# Reshaping a minibinder's interface with a putative redoxin

This site on a putative redoxin from Actinomycetes mixes oily and charged chemistry. Leucines and a tryptophan offer nonpolar surface, while acidic and basic side chains and loop backbone lie nearby. A binder has to cover the first kind of surface without stripping water from the second and leaving it unpaired.

Target sequence: MDSTQTPTVTLITKPGCHLCTLARDVVVRVTGELGVGFEEQSLPDIADPDPMWWEQIPVTLIDGETHDYWRVSERRLRSELSQRMGTARSA

Starting binder, a 94-residue minibinder: SNYSVDEIVEMIKELMNLLSKDPKEARKLFRITLRAMKKLPEKDRDRMKKRLIKLFKKVGGEKELKDFKAALEDPDWAEFSLKYLFAVVMDALQ

Every structure and binding change here is computed by a model, not measured.

At the start, the binder's fifth helix lays F80, K83, Y84, A87 and M90 across a patch that includes target L19, L22 and W70. Binder R31 pairs with target E55, and binder E64 and D91 pair with target R71. Each mutant is built from the best design so far and compared with it.

## K83→R

The K83→R mutant is predicted to bind more weakly. In helix 5, the lysine rests against target L19 and W70. Arginine keeps the charge but has a broader tip, which may fit poorly in this version of the binder. The mutant cannot be placed reliably, so that remains a guess, and lysine stays.

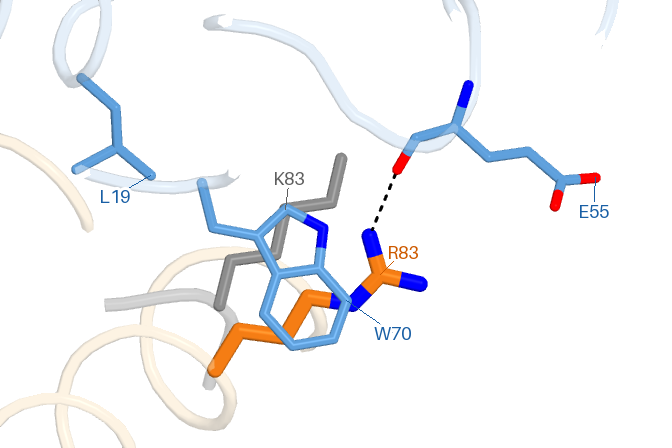
K83→R, with the old side chain in gray, the new one in orange, and target L19, E55 and W70 in blue. Only one of the repeated predictions is pictured each time, with dashes for its possible hydrogen bonds; a bond that most other predictions lack is treated as absent in the text.

## F80→Q

With F80→Q, predicted affinity is essentially unchanged. The helix 5 phenylalanine touches target C17, H18 and L19. Glutamine gives up C17 but stays against the other two and hydrogen-bonds to their backbone. Polar bonding may make up for the lost ring, but the substitution is not kept.

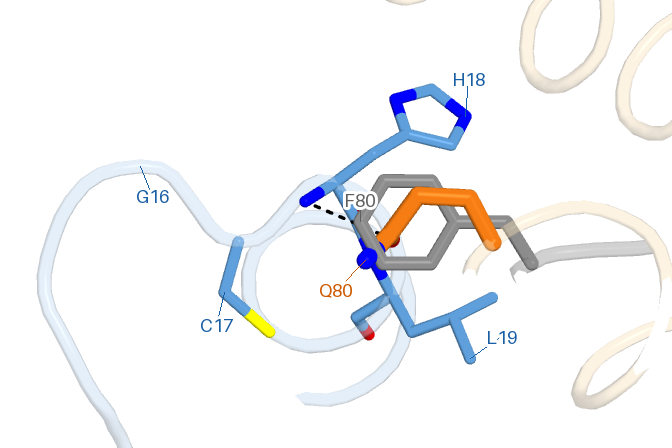
F80→Q beside target G16, C17, H18 and L19.

## Y84→H

Y84→H brings a predicted loss. This helix 5 tyrosine spans target L19, L22 and R71, and a smaller, more polar histidine may cover them less well. The mutant's placement is too uncertain to confirm this, and tyrosine remains.

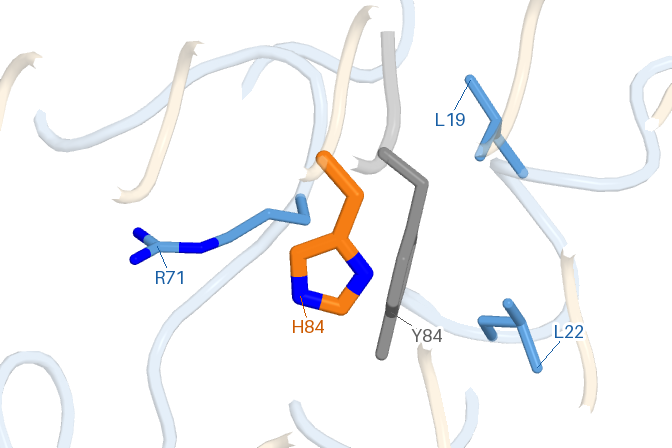
Y84→H with target L19, L22 and R71.

## D67→M

Predicted affinity is lower with D67→M. The helix 4 aspartate lies against target L22, so a hydrophobic replacement might seem a natural match. Yet the mutant yields no trustworthy bound arrangement, and it is set aside without an explanation from its contacts.

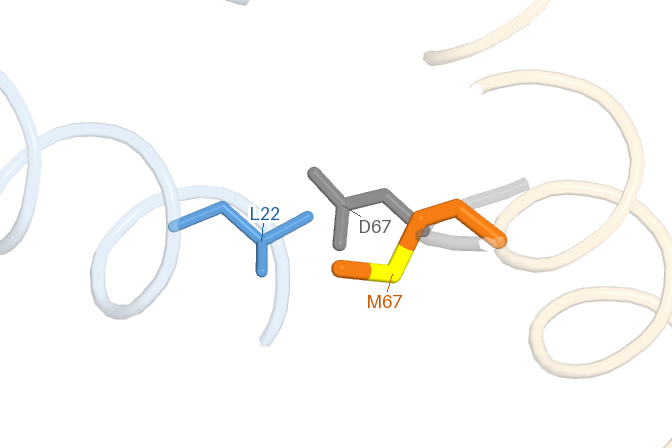
D67→M next to target L22.

## F30→Y and K63→P

Together, F30→Y and K63→P are predicted to diminish binding. Binder F30, in helix 2, touches target W70, while binder K63, in helix 4, sits near the like charge of target R29. Proline removes that positive charge but can disturb a helix. With no dependable model of the complex, neither substitution can be singled out, and both are dropped.

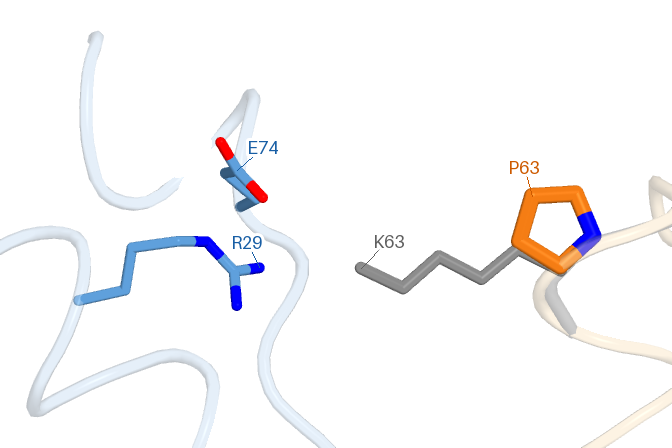
K63→P, with the mutant laid onto the earlier design's pose, near target R29 and E74.

## Y84→T and D91→G

The pair Y84→T and D91→G gives a predicted loss. It removes both the ring that covers target L19, L22 and R71 and the carboxylate that forms salt bridges with target R71 and R76. Threonine and glycine are also relatively poor helix formers. Any of this could matter, but the mutant's position is unresolved, and the starting design stands.

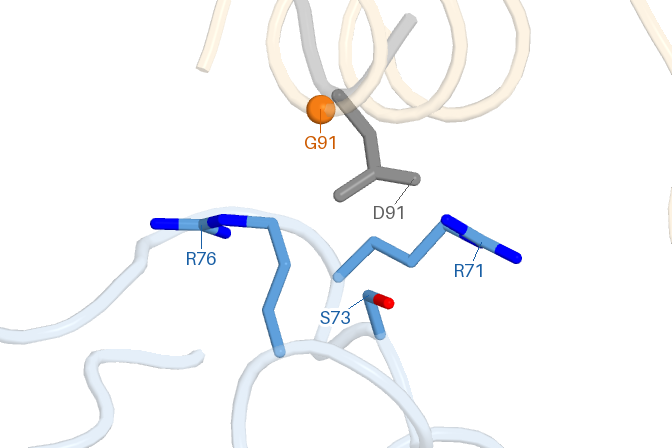
D91→G, with the mutant superimposed on the earlier design's pose, beside target R71, S73 and R76.

## M90→R and Q94→S

M90→R with Q94→S produces a large predicted gain. In helix 5, the methionine leans on target Y69 and W70. Arginine instead forms a salt bridge with target D68 and a hydrogen bond to the backbone of target Y69. At the binder's end, serine only grazes target R76, where glutamine had fuller contact, and binder A87 loses touch with target W70.

The arginine plausibly helps by giving target D68, which lies near the acidic binder D91, a positive partner, although the two substitutions are not separated. Both are carried forward.

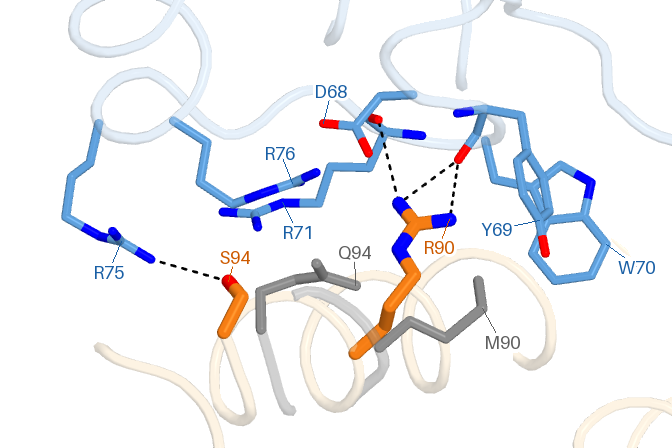
M90→R and Q94→S with target D68, Y69, W70, R71, R75 and R76.

## A71→G

The A71→G mutant is predicted to bind much more tightly. Alanine and glycine alike only brush target H18 from helix 4, so the local contact does not explain it. Elsewhere, binder F80 reaches target L22 and binder F86 reaches target W70, while binder D91 loses its salt bridge to target R76. Removing a methyl group may let the helices settle differently on the nonpolar patch. This becomes the best design so far.

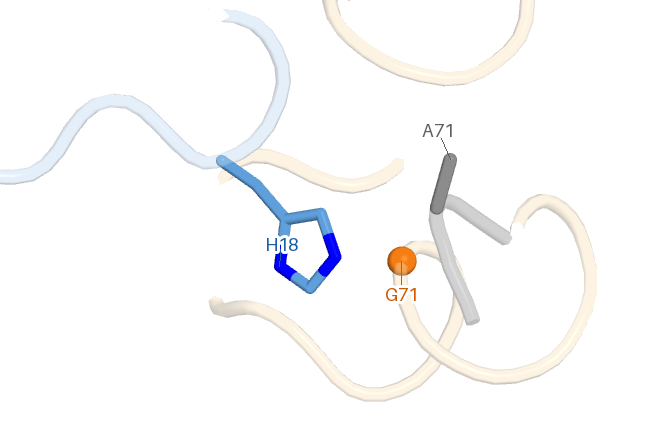
A71→G near target H18.

## F30→Y

On its own, F30→Y lowers predicted affinity. Phenylalanine sits against target W70, whereas tyrosine makes no lasting contact with the target, suggesting that the added hydroxyl is hard to accommodate. Three polar links appear elsewhere: binder D76 to the backbone of target H18, binder E79 to target K14, and binder K83 to the backbone of target I57. They do not rescue the mutant, and phenylalanine stays.

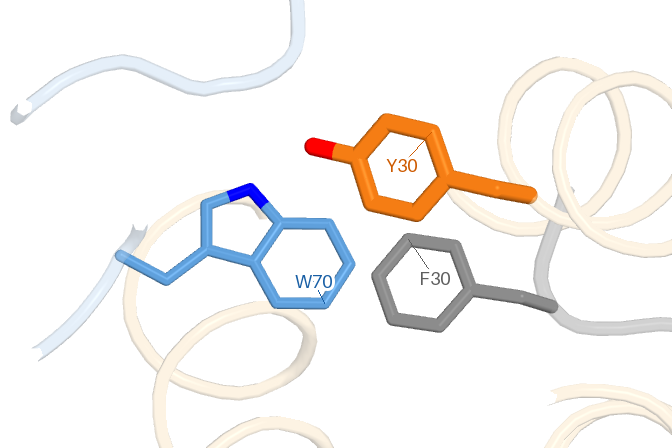
F30→Y beside target W70.

## Y84→M

Y84→M is predicted to diminish binding. Methionine still covers target L19 and L22 but lacks the tyrosine's contact with target R71. The same three polar links appear, and binder D91 is no longer close to target D68, without net benefit. Taken with the histidine result, this suggests that the position needs a large ring able to span both leucines and the arginine. Tyrosine is retained.

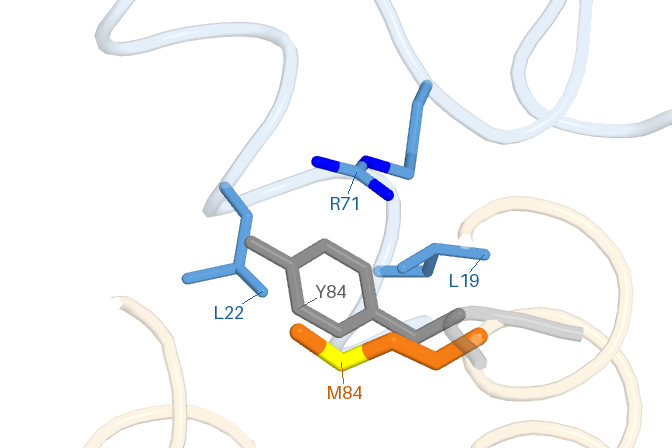
Y84→M with target L19, L22 and R71.

## G71→Q and D76→L

Combining G71→Q and D76→L causes a large predicted loss. Glutamine presses on target L19, where glycine only skimmed target H18, and binder F80 loses target L22. At loop position 76, neither aspartate nor leucine holds a steady contact. Bulk at position 71 may undo the fit that glycine allows, though the leucine could also contribute. Neither is kept.

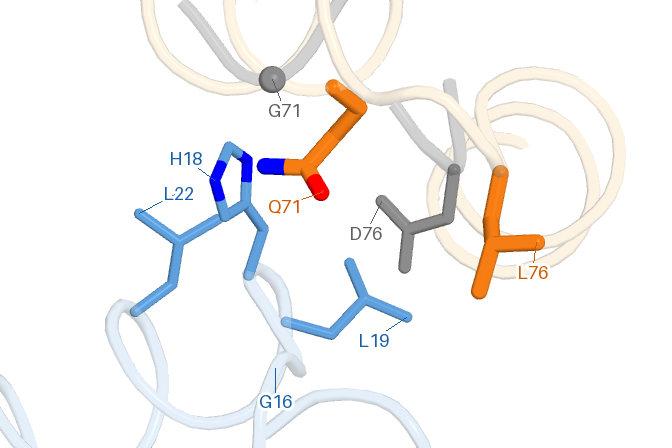
G71→Q and D76→L near target G16, H18, L19 and L22.

## F86→M

Predicted affinity is higher with F86→M. Both side chains lie against target W70 from helix 5, and flexible methionine may adapt better to the indole ring. Binder K83 switches its backbone hydrogen bond from target E55 to I57, binder D76 bonds to the backbone of target H18, and binder E79 pairs with target K14. Binder V88 leaves target R71.

Those new polar links also appear in two mutants with predicted losses, so they cannot be the whole explanation. The methionine is carried forward.

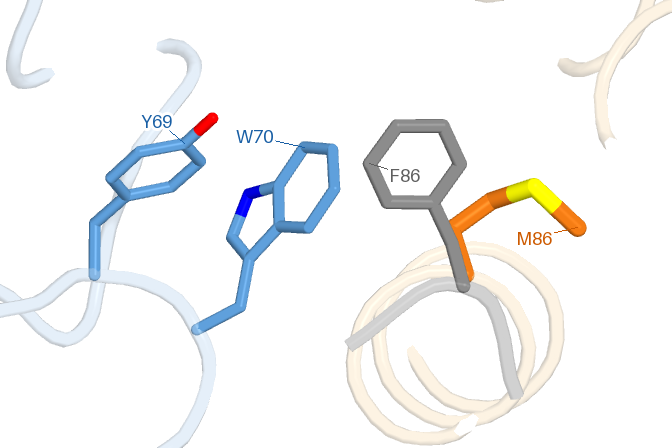
F86→M beside target Y69 and W70.

## F80→M and M86→K

With F80→M and M86→K, the binder is predicted to bind far more weakly. Beforehand, binder F80 covers target H18, L19 and L22, and binder M86 meets target W70. Afterward, no reliable complex emerges. A charge in place of a nonpolar contact is a reasonable suspect, since position 80 tolerates glutamine in the starting design, but this pair cannot establish that. Both are discarded.

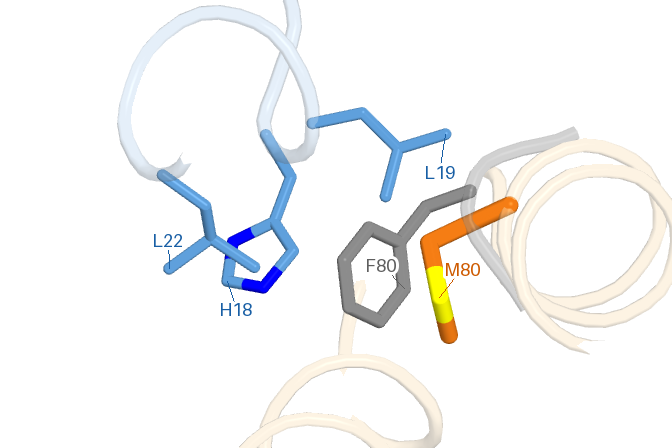
F80→M with target H18, L19 and L22.

## D67→G and D76→I

D67→G plus D76→I leads to a predicted loss. Glycine scarcely reaches target L22, and isoleucine cannot supply the aspartate's hydrogen bond to the backbone of target H18. The binder also loses its salt bridges to target E55 and K14 and its bond to the backbone of target I57. Binder V88 and D91 regain target R71 and R76, respectively, apparently too little to compensate. Both aspartates stay.

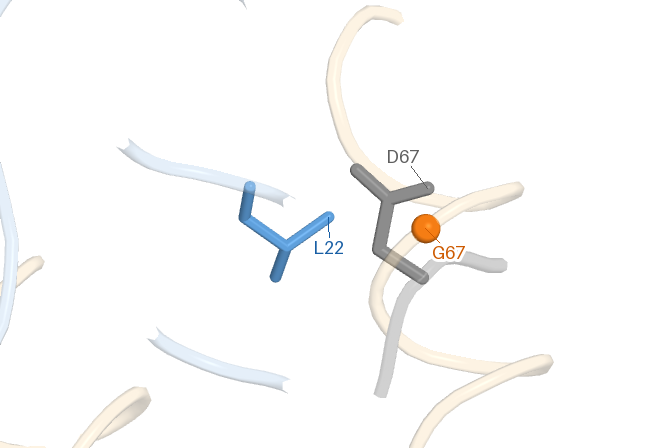
D67→G next to target L22.

## D74→S and K83→R

D74→S and K83→R together are predicted to boost binding. In the binder loop, serine stays against target H18 but gives up the aspartate's hydrogen bond to it. Arginine keeps the lysine's contacts with target L19, W70 and the I57 backbone, and adds a bond to the backbone of target W54, despite lying near the positive target K14. Binder R31 also gains packing against target E55.

Both substitutions enter the best design so far. Since K83→R alone gives a predicted loss in the starting design, either its surroundings or its partner substitution matters here.

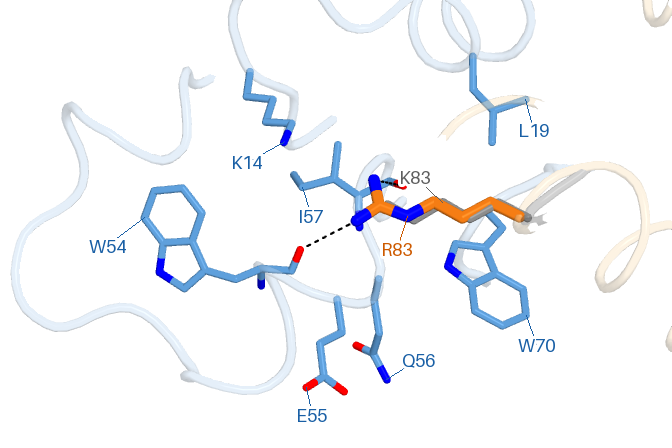
K83→R among target K14, L19, W54, E55, Q56, I57 and W70.

## D67→E and R83→K

D67→E with R83→K leaves predicted affinity about level. Glutamate touches target L22 just as aspartate does. Lysine drops the bond to the backbone of target W54 while keeping the one to target I57, and binder Y84 slips off target L22. These charge-preserving substitutions appear to be tolerated together, but they are not adopted.

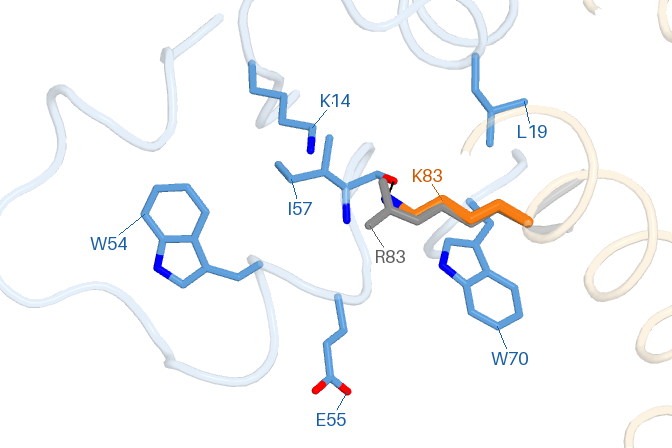
R83→K with target K14, L19, W54, E55, I57 and W70.

## D76→E

The D76→E mutant shows a predicted loss. Glutamate preserves the hydrogen bond to the backbone of target H18 but loses the aspartate's contact with target C17. Binder R83 is no longer close to target K14, yet relieving that like-charge pairing brings no net benefit. The shorter acid probably fits this spot more snugly, and it stays.

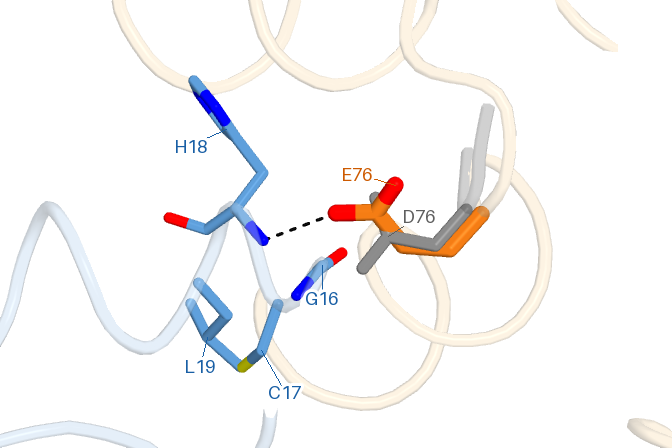
D76→E beside target G16, C17, H18 and L19.

## R83→K

R83→K alone makes no appreciable difference to predicted binding. Lysine retains target L19, W70 and the I57 backbone, losing only the bond to target W54. That bond therefore seems dispensable, which points to D74→S as the likelier source of the earlier paired gain, although the serine's contacts do not show why. The design keeps its arginine.

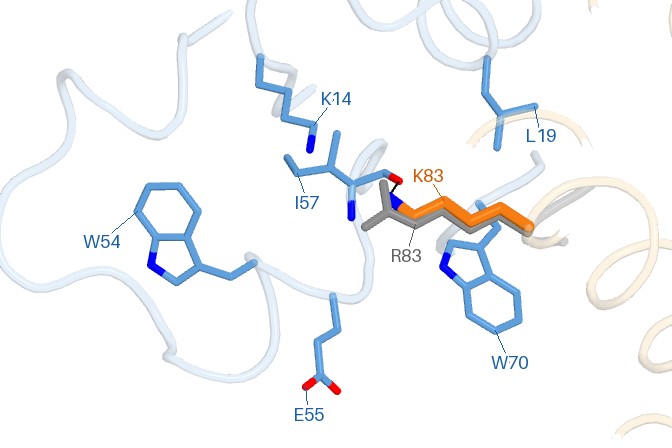
R83→K among target K14, L19, W54, E55, I57 and W70.

## What this target wants from a binder

The best design overall carries A71→G, D74→S, K83→R, F86→M, M90→R and Q94→S. It is predicted to bind far more tightly than the start, and its interface is modelled with confidence.

Final sequence: SNYSVDEIVEMIKELMNLLSKDPKEARKLFRITLRAMKKLPEKDRDRMKKRLIKLFKKVGGEKELKDFKAGLESPDWAEFSLRYLMAVVRDALS

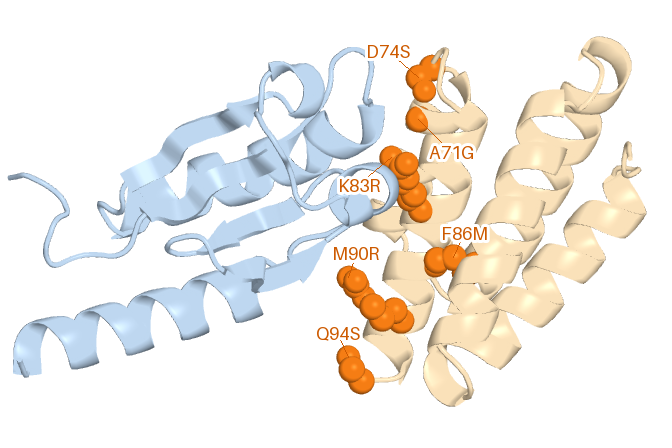
The whole final complex, with the target in pale blue, the binder in pale orange, and side chains that differ from the start as orange spheres.

The predictions favor a largely nonpolar center carried by binder helix 5. Tyrosine at 84 spans target L19, L22 and R71, with phenylalanine at 80 alongside, though glutamine serves as well at 80 in the starting design. Target W70 is met by binder F30, A87 and M86, with methionine preferred to phenylalanine at 86. Binder position 83 suits a long basic side chain that lies along target L19 and W70 and bonds to the backbone of target I57. In the final setting, lysine and arginine do about equally well.

Around that center, the predictions favor matched polar groups. Binder R90, introduced together with S94, pairs with target D68. Binder R31 meets target E55, binder E79 meets target K14, and binder E64 and D91 meet target R71. Near target H18, compact binder residues fare best: glycine at 71, probably serine at 74, and aspartate at 76. Binder position 67 appears to accept either acid.

The predictions disfavor a hydroxyl on the ring at binder position 30, smaller side chains at 84, methionine at 67 and a longer acid at 76. Bulk at 71, hydrophobic residues at 76 and a charge at 86 also look unfavorable, although that evidence comes only from paired substitutions.